Interviewer: The target is deoxyribose-phosphate aldolase, with this sequence: MKYTLDDFARLIDHTNLHADATEADMKKLCDEAKKYHFKMVAINQVQSKFCSEQLKGTDIDTGAAIAFPLGQQTIESKVFDTRDAIKNGANEIDYVINITQLKAKDYDYIKQEMQEMVNACHENHVPCKVIFENCYLTKDEIKKLAEIAKEVKPDFIKTSTGFGSSGAKVEDVKLMKSIVGDEVKVKAAGGIRNSDDFLAMVRAGADRIGCSAGVKIYQALKCRMKDDHVDSIEIAR

The starting binder is this nanobody, numbered sequentially along its chain: QVQLVESGGALVQPGGSLRLSCAASGFTKSTDLMRWYRQAPGKEREWVAGMRLFNGETSYEDSVKGRFTISRDDARNTVYLQMNSLKPEDTAVYYCNVEERINYWGQGTQVTVSS

The two are predicted to dock like this:
């Protein structure tokens, strides 16, 4: 599949989840997303209204982070926050699973949470992305979560919040994609800092990339294509 | 595999109207966005209008706001561009576009606005 520079840009969820991010930081994030034509800005839930207003009349989404980074809220609390973010203009949702319940092997709880979160998003036609937080998980736990997601059909499963001890790994993206196939998309996030890492994640099967280095990655891809005299890069997946 | 077929391009007088159609197939549940682009001779392809498939929200480039309307027929997987009050500067090849992992494009339909 051949990706143009704009095709790569439209895979980027341009991220600022710093606890101290200001309105000026959010304006900068939104201005950069417009300039480079990124897919989405990924922001703290409370910033949904400001960012959606900044992006009004564009094809760029406002993505609210729910239950970040620990996933340690009740299902009811996560659903309430999701509806609140959507009410305030969020049109994509990323949420963290209840990792404690996964460690307790309460897979019925994980499935119920995922179903209720998907329902809350889809009642307003909003994509839902389910974050595993892979740095805390075994391969068997990742497999189990991906199998549950294949049944529930969120729009994405996602590797990492970016707050954990490690982020996206090529082997984990491949594993997640091998299980969900074309039924669920995969988002890679956390520690993706340059164009080589970005391309490795896309080649591994990522359908979206969450990163704060989007501008650097875009500019590196542009220079590479210019130097190679090409308008696209072939990615075999 | 997404497939897009535009139709409805024609020669019209300034101030006239046209409706473009884009018949689409091969959408997945995760197909996010349908758009119209145009390319005038010697210019870069430019965005004209878009519709978010999940919620029906529409957006427009400033020069076409109030004159152009994007709409869709869900039962037929068809997207329309109603173009009113056409001007000579609207002359272009109009392309239907769908965003998945990459952008998919139709072959385009020629719109010519000439007195």
């Amino acid at each position: 599949m051949k990706y143009t520079l704009d095709d790569f840009a439209r895979l980027i969820d341009h991220t600022n989840l710093h606890a101290d991010a200001t309105e000026a930081d959010m304006k900068k994030l939104c201005d950069e997303a417009k300039k480079y034509h990124f897919k989405m800005v990924a922001i703290n839930q409370v910033q949904s209204k400001f960012c959606s207003e900044q992006l009004k009349g564009t094809d760029i989404d406002t993505g609210a982070a729910i239950a970040f980074p620990l996933g340690q809220q009740t299902i009811e609390s996560k659903v309430f926050d999701t509806r609140d973010a959507i009410k305030n203009g969020a049109n994509e949702i990323d949420y963290v699973i209840n990792i404690t319940q996964l460690k307790a092997k309460d897979y019925d709880y994980i499935k119920q949470e995922m179903q209720e979160m998907v329902n809350a998003c889809h009642e307003n036609h909003v994509p839902c992305k389910v974050i595993f937080e892979n740095c805390y998980l075994t391969k068997d736990e990742i497999k189990k979560l991906a199998e549950i997601a294949k049944e529930v059909k969120p729009d994405f499963i996602k590797t990492s919040t970016g707050f954990g001890s490690s982020g996206a790994k090529v082997e984990d993206v491949k594993l997640m994609k091998s299980i969900v196939g074309d039924e669920v998309k995969v988002k890679a996030a956390g520690g993706i800092r340059n164009s080589d890492d970005f391309l490795a994640m896309v080649r591994a099967g990522a359908d979206r990339i969450g990163c704060s280095a989007g501008v650097k990655i875009y500019q590196a891809l542009k220079c590479r294509m210019k130097d190679d005299h090409v308008d696209s890069i072939e990615i075999a997946r | 595999q997404v497939q897009l077929v535009e139709s409805g391009g024609a020669l019209v007088q300034p101030g006239g109207s046209l409706r473009l159609s884009c018949a689409a197939s091969g959408f997945t549940k995760s197909t996010d966005l349908m758009r119209w682009y145009r390319q005038a001779p010697g210019k870069e392809r430019e965005w004209v209008a878009g519709m978010r498939l999940f919620n029906g929200e529409t957006s427009y480039e400033d020069s076409v706001k109030g004159r152009f309307t994007i709409s869709r027929d869900d039962a037929r997987n068809t997207v329309y561009l109603q173009m009113n009050s056409l001007k000579p500067e609207d002359t272009a090849v109009y392309y239907c576009n769908v965003e998945e992992r990459i952008n998919y494009w139709g072959q385009g339909t020629q719109v010519t606005v000439s007195s």

Designer: Every structure and change in binding discussed here is a computational prediction, not an observation.

Interviewer: The first candidate changes the binder's glutamate 99 to serine and arginine 101 to proline. Does it gain or lose affinity?

Designer: It is predicted to lose a great deal. In CDR3, Glu99 forms salt bridges with the target's Arg10 and Lys39, while Arg101 rests against the target's Met1 and Asp207. The candidate has no reliable placement. Lost charge pairing or a loop constrained by proline could be responsible, so the start remains the working design.

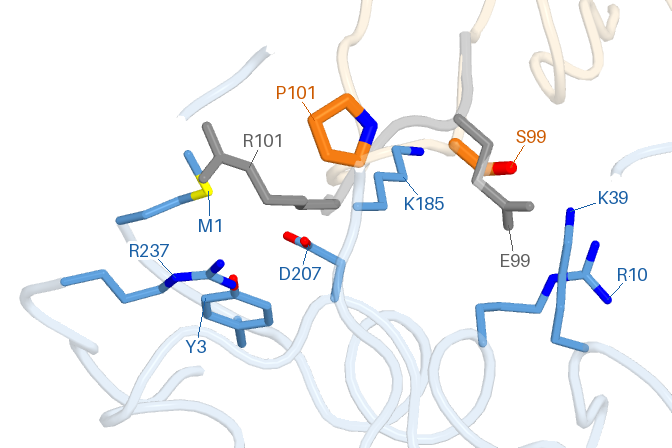
Glutamate 99 to serine and arginine 101 to proline, overlaid on the earlier pose, with old side chains gray, new ones orange and target residues including Arg10, Lys39 and Asp207 blue. Dashes in these pictures mark polar contacts in a single prediction; some don't hold up in repeat predictions, and the text doesn't count them.

Interviewer: Are phenylalanine 54 to methionine and asparagine 55 to serine, together, harmful or helpful to the complex?

Designer: Very helpful, by prediction, and both CDR2 swaps enter the working design. Phe54 meets only the target's His125, whereas Met54 also reaches His122, Val126 and Pro127. Ser55 grazes that same His125, where Asn55 has no stable contact, and the binder's Arg101 gains a salt bridge to target Asp207. Flexible methionine may fit this patch better than a rigid ring, though the credit belongs to the pair.

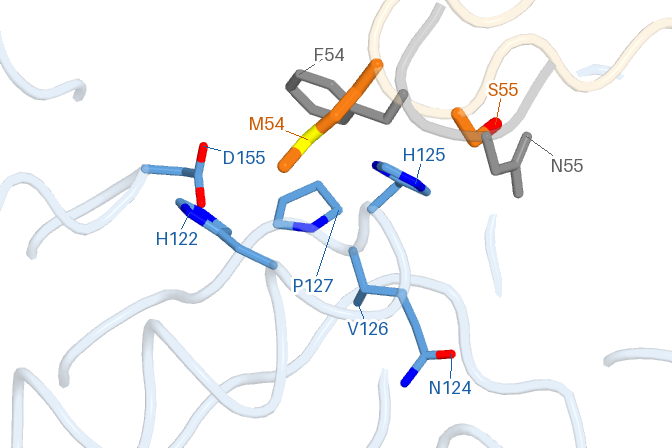
Phenylalanine 54 to methionine and asparagine 55 to serine, beside target His122, His125, Val126 and Pro127.

Interviewer: After isoleucine 102 to leucine, does the binder attach better?

Designer: No, it is expected to attach far less well. In CDR3, Ile102 nestles against the target's Met1, Tyr3 and Asp7; leucine keeps only Met1. The binder shifts, bringing its Tyr37 to target Asp6 and its Trp47 to target His37, but its Arg35 loses a salt bridge to target Asp59 and its Met54 leaves target His122 and Val126. Isoleucine's branching near the backbone seems to matter, so it stays.

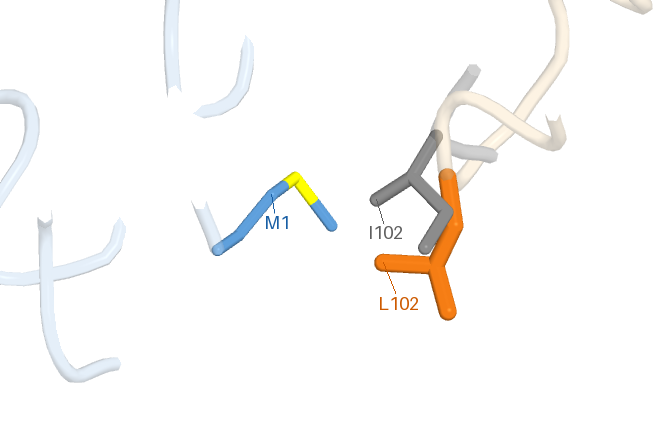
Isoleucine 102 to leucine near target Met1, with the old binder overlaid on the new pose.

Interviewer: With arginine 52 to tyrosine, does it bind less or more avidly?

Designer: Far less avidly, in the prediction. Arg52, in CDR2, pairs with the target's Asp61 and hydrogen bonds to the backbone of its Thr58 and Ile60. With tyrosine, no convincing bound arrangement emerges, plausibly because a neutral ring cannot reproduce that network.

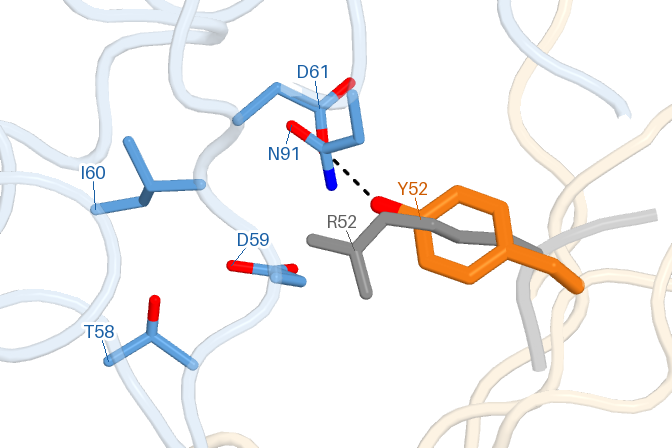
Arginine 52 to tyrosine, with target Thr58, Ile60 and Asp61.

Interviewer: Does arginine 52 to lysine affect binding?

Designer: It seems to: predicted binding weakens sharply, and the binder's position is again uncertain. Lysine keeps the positive charge, which suggests that this target loop also needs arginine's broad guanidinium group, able to donate hydrogen bonds in several directions.

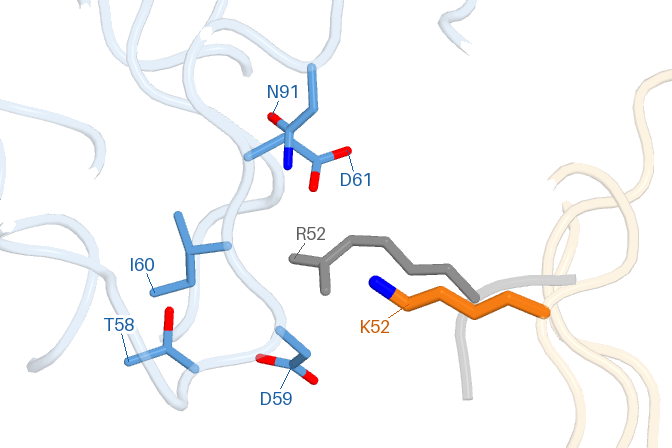
Arginine 52 to lysine, with target Thr58, Ile60 and Asp61.

Interviewer: Does leucine 33 to asparagine lose or gain affinity?

Designer: It gains predicted affinity, and Asn33 joins the working design. Old and new side chains alike, in CDR1, only brush the target's Arg10, Lys39 and Asp59, so the contacts don't explain the gain. A polar amide may simply suit those charged surroundings better.

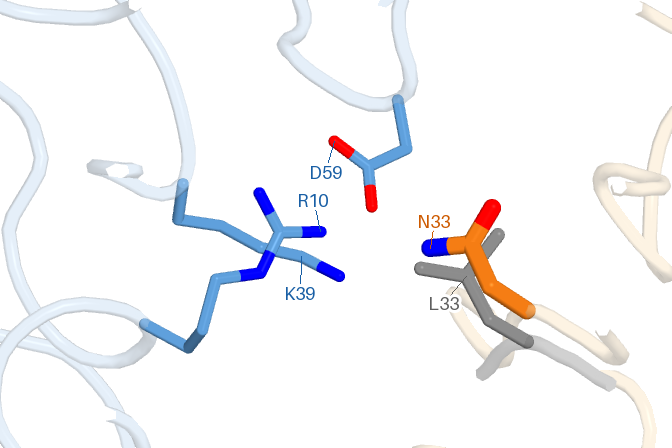
Leucine 33 to asparagine, near target Arg10, Lys39 and Asp59.

Interviewer: With Asn33 in place, is arginine 52 to lysine harmful or helpful?

Designer: Harmful, as modelled. Here lysine keeps the salt bridge to target Asp61, but gives up the contact with Asp59 and the backbone hydrogen bonds to Thr58 and Ile60 in that loop. This supports the idea that charge alone is insufficient, and Arg52 stays.

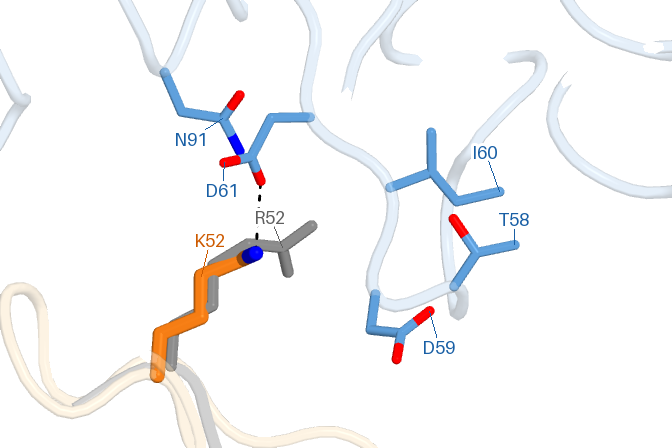
Arginine 52 to lysine, beside target Thr58, Asp59, Ile60 and Asp61.

Interviewer: Does the binder attach better after lysine 29 to serine?

Designer: No, it is predicted to attach about as before. Neither side chain at this CDR1 position makes lasting contact with the target, which probably explains the indifference. The working design keeps Lys29.

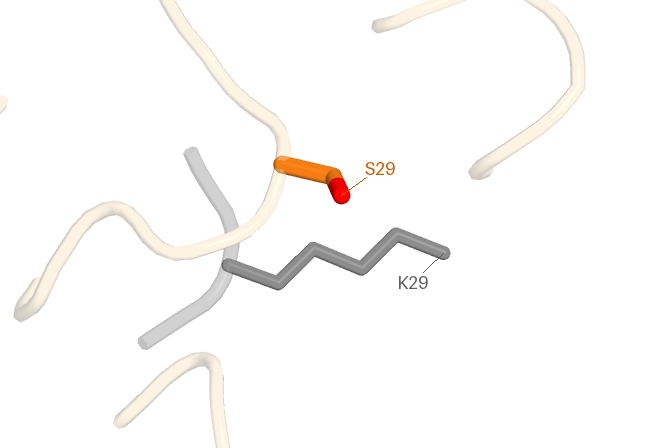
Lysine 29 to serine, with no target residue close enough to draw.

Interviewer: Does the candidate with serine 59 to proline bind less or more avidly?

Designer: Less avidly, by computation. Ser59, in CDR2, lies against target Gly57. Proline adds target Thr58, and the binder's Asn103 gains a hydrogen bond to target Asp6. Added contacts don't account for a loss; perhaps proline strains the backbone. Serine stays.

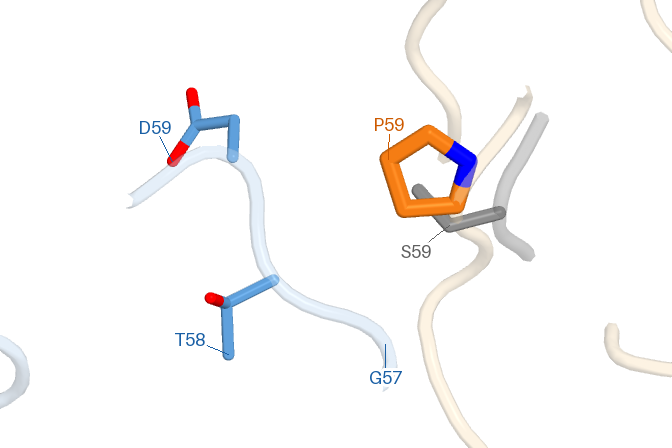
Serine 59 to proline, with target Gly57, Thr58 and Asp59.

Interviewer: Tell me whether aspartate 32 to asparagine affects binding.

Designer: It appears to: modelled binding weakens. Either CDR1 residue only skims the target's Lys185, and the binder's Glu100 gains a salt bridge to that lysine. Removing a negative charge near it might be costly, but the contacts leave the cause unclear. Asp32 remains.

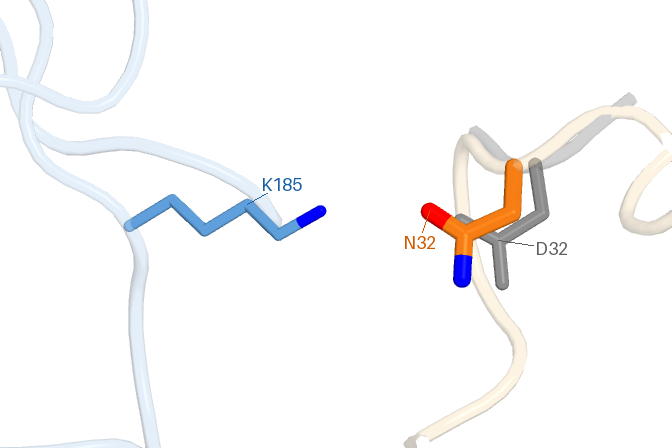
Aspartate 32 to asparagine, near target Lys185.

Interviewer: Does arginine 101 to lysine gain or lose affinity?

Designer: Neither, in the prediction. Lysine stays against target Met1 but loses the salt bridge to Asp207 and the contact with Arg237. It also avoids arginine's closeness to the target's positive Lys177 and Arg237, so lost attraction and relieved repulsion may cancel. Arg101 is retained.

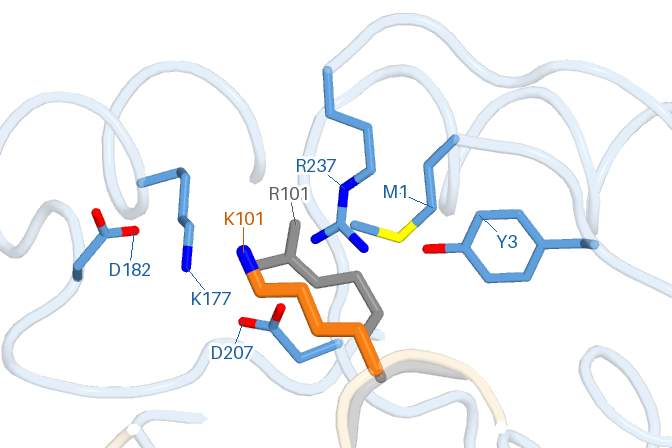
Arginine 101 to lysine, among target Met1, Lys177, Asp207 and Arg237.

Interviewer: Is glutamate 99 to tyrosine harmful or helpful?

Designer: It is predicted to be very harmful, and is not kept. Tyrosine cannot replace the salt bridges to the target's Arg10 and Lys39, and the binder finds no dependable placement. Like the earlier serine candidate, this suggests that position 99 needs its negative charge.

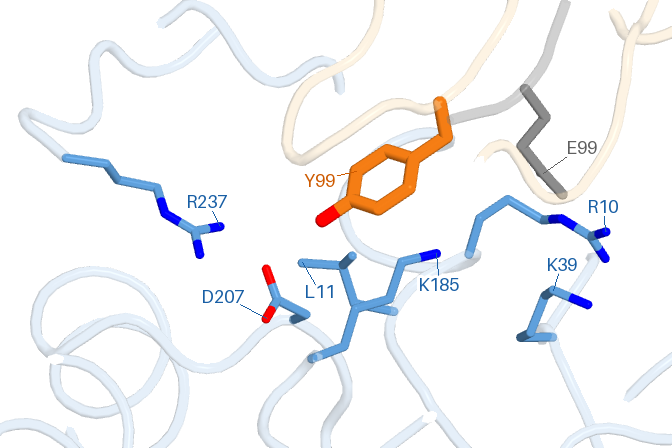
Glutamate 99 to tyrosine, with target residues including Arg10 and Lys39.

Interviewer: After lysine 29 to serine together with glutamate 100 to serine, does the binder attach better?

Designer: No, far less well, according to the model. Ser29 faintly touches target Lys185, while position 100, in CDR3, has no steady partner before or after. The binder's Thr31 gains contact with target Asp155, and its Arg52 loses contact with target Asp59. These small changes hardly explain so large a drop, especially as Ser29 alone is neutral. Neither swap is kept.

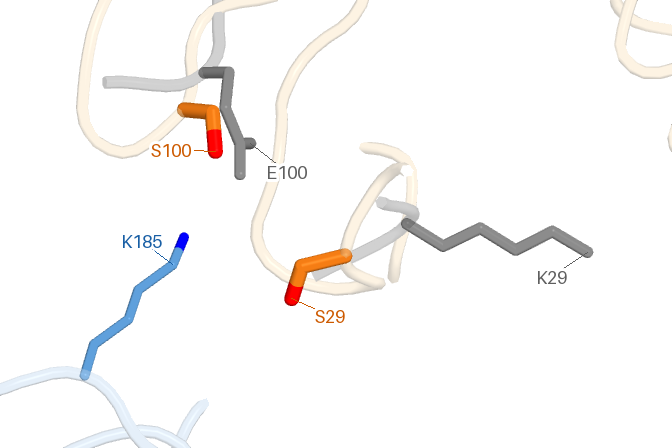
Lysine 29 to serine and glutamate 100 to serine, with target Lys185.

Interviewer: With arginine 52 to lysine and arginine 101 to leucine, is binding less or more avid?

Designer: Much less avid, as computed. Lys52 again keeps only the salt bridge to target Asp61. Leu101 leans on the target's Met1 and Asp207 but cannot pair charges. Lys52 is unfavorable alone, so it probably contributes, and both arginines stay.

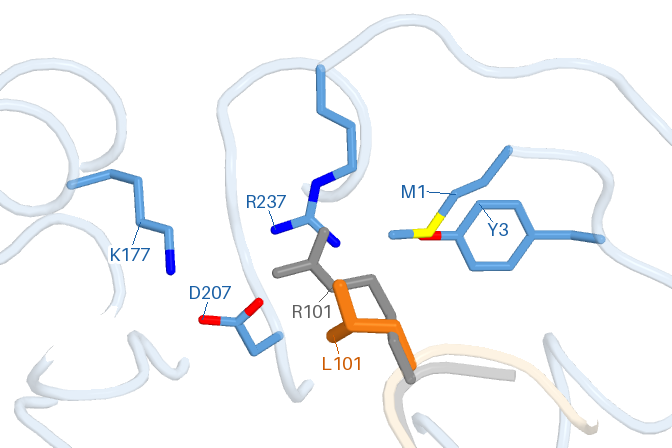
Arginine 101 to leucine, among target Met1, Lys177, Asp207 and Arg237.

Interviewer: Do glutamate 100 to serine and arginine 101 to leucine together affect binding?

Designer: They don't appear to in the prediction, and the working design is unchanged. Position 100 still lacks a stable contact. Leu101 touches the target's Met1 and Asp207, shedding both the salt bridge and the nearby like charges. Each swap also appears in a much weaker candidate, so neither is damaging in every setting.

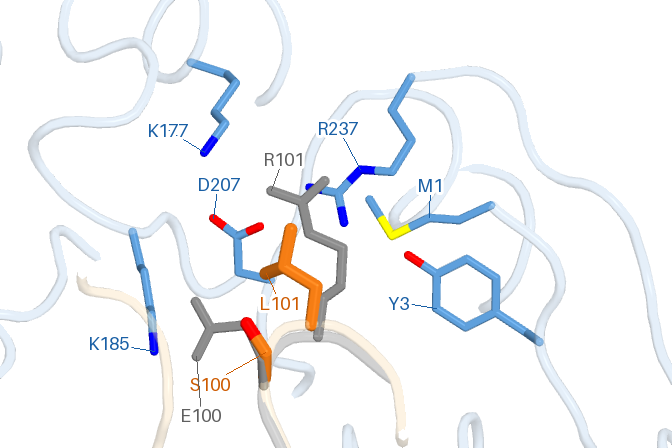
Glutamate 100 to serine and arginine 101 to leucine, near target Met1, Lys185 and Asp207.

Interviewer: Does arginine 35 to phenylalanine with tyrosine 104 to leucine lose or gain affinity?

Designer: It loses heavily in predicted affinity and is set aside. Arg35, in CDR1, pairs with target Asp59 despite sitting near the target's positive Arg10, while Tyr104, in CDR3, just grazes target Met1. The candidate cannot be placed with confidence. The missing salt bridge is a plausible cause, but neither swap is isolated.

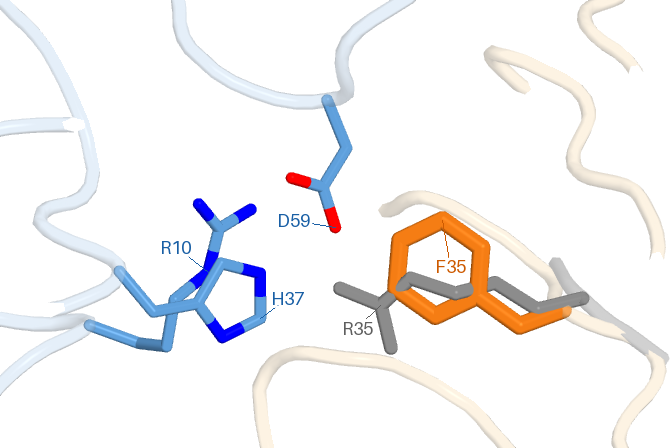
Arginine 35 to phenylalanine, overlaid on the earlier pose, with target Arg10, His37 and Asp59.

Interviewer: Which design comes out best overall?

Designer: The one carrying leucine 33 to asparagine, phenylalanine 54 to methionine and asparagine 55 to serine. It is predicted to bind far better than the start, with a confidently modelled interface. Its sequence is: QVQLVESGGALVQPGGSLRLSCAASGFTKSTDNMRWYRQAPGKEREWVAGMRLMSGETSYEDSVKGRFTISRDDARNTVYLQMNSLKPEDTAVYYCNVEERINYWGQGTQVTVSS

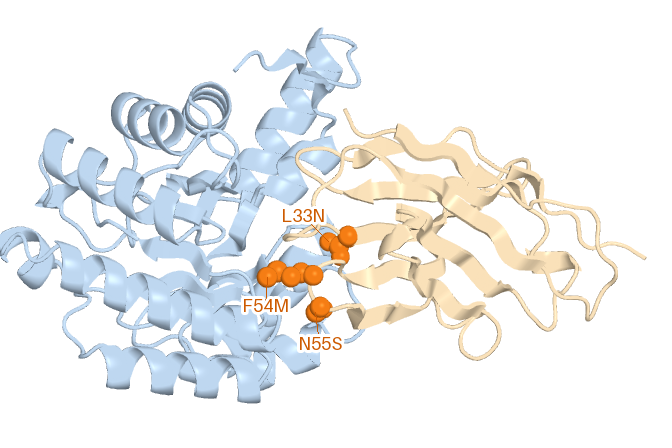
The final complex, with the target pale blue, the binder pale orange and side chains that differ from the start as orange spheres.

Interviewer: What does this target want from a binder?

Designer: The predictions favor matched charges: binder Glu99 against the target's Arg10 and Lys39, binder Arg35 against its Asp59, and binder Arg52 against its Asp61 and the neighboring backbone. They also favor well-fitted nonpolar side chains, with Ile102 on the target's Met1, Tyr3 and Asp7, and Met54, accompanied by Ser55, on the patch around its His125. The binder's Asn103 adds hydrogen bonding to target Asp7, and at the edge, polar Asn33 is preferred to leucine.

Binder positions 29 and 101 tolerate some change, though combinations can behave differently from single swaps. The predictions argue against neutral residues at 99 or 32, proline at 59, tyrosine at 52, and even the conservative-looking lysine at 52 and leucine at 102.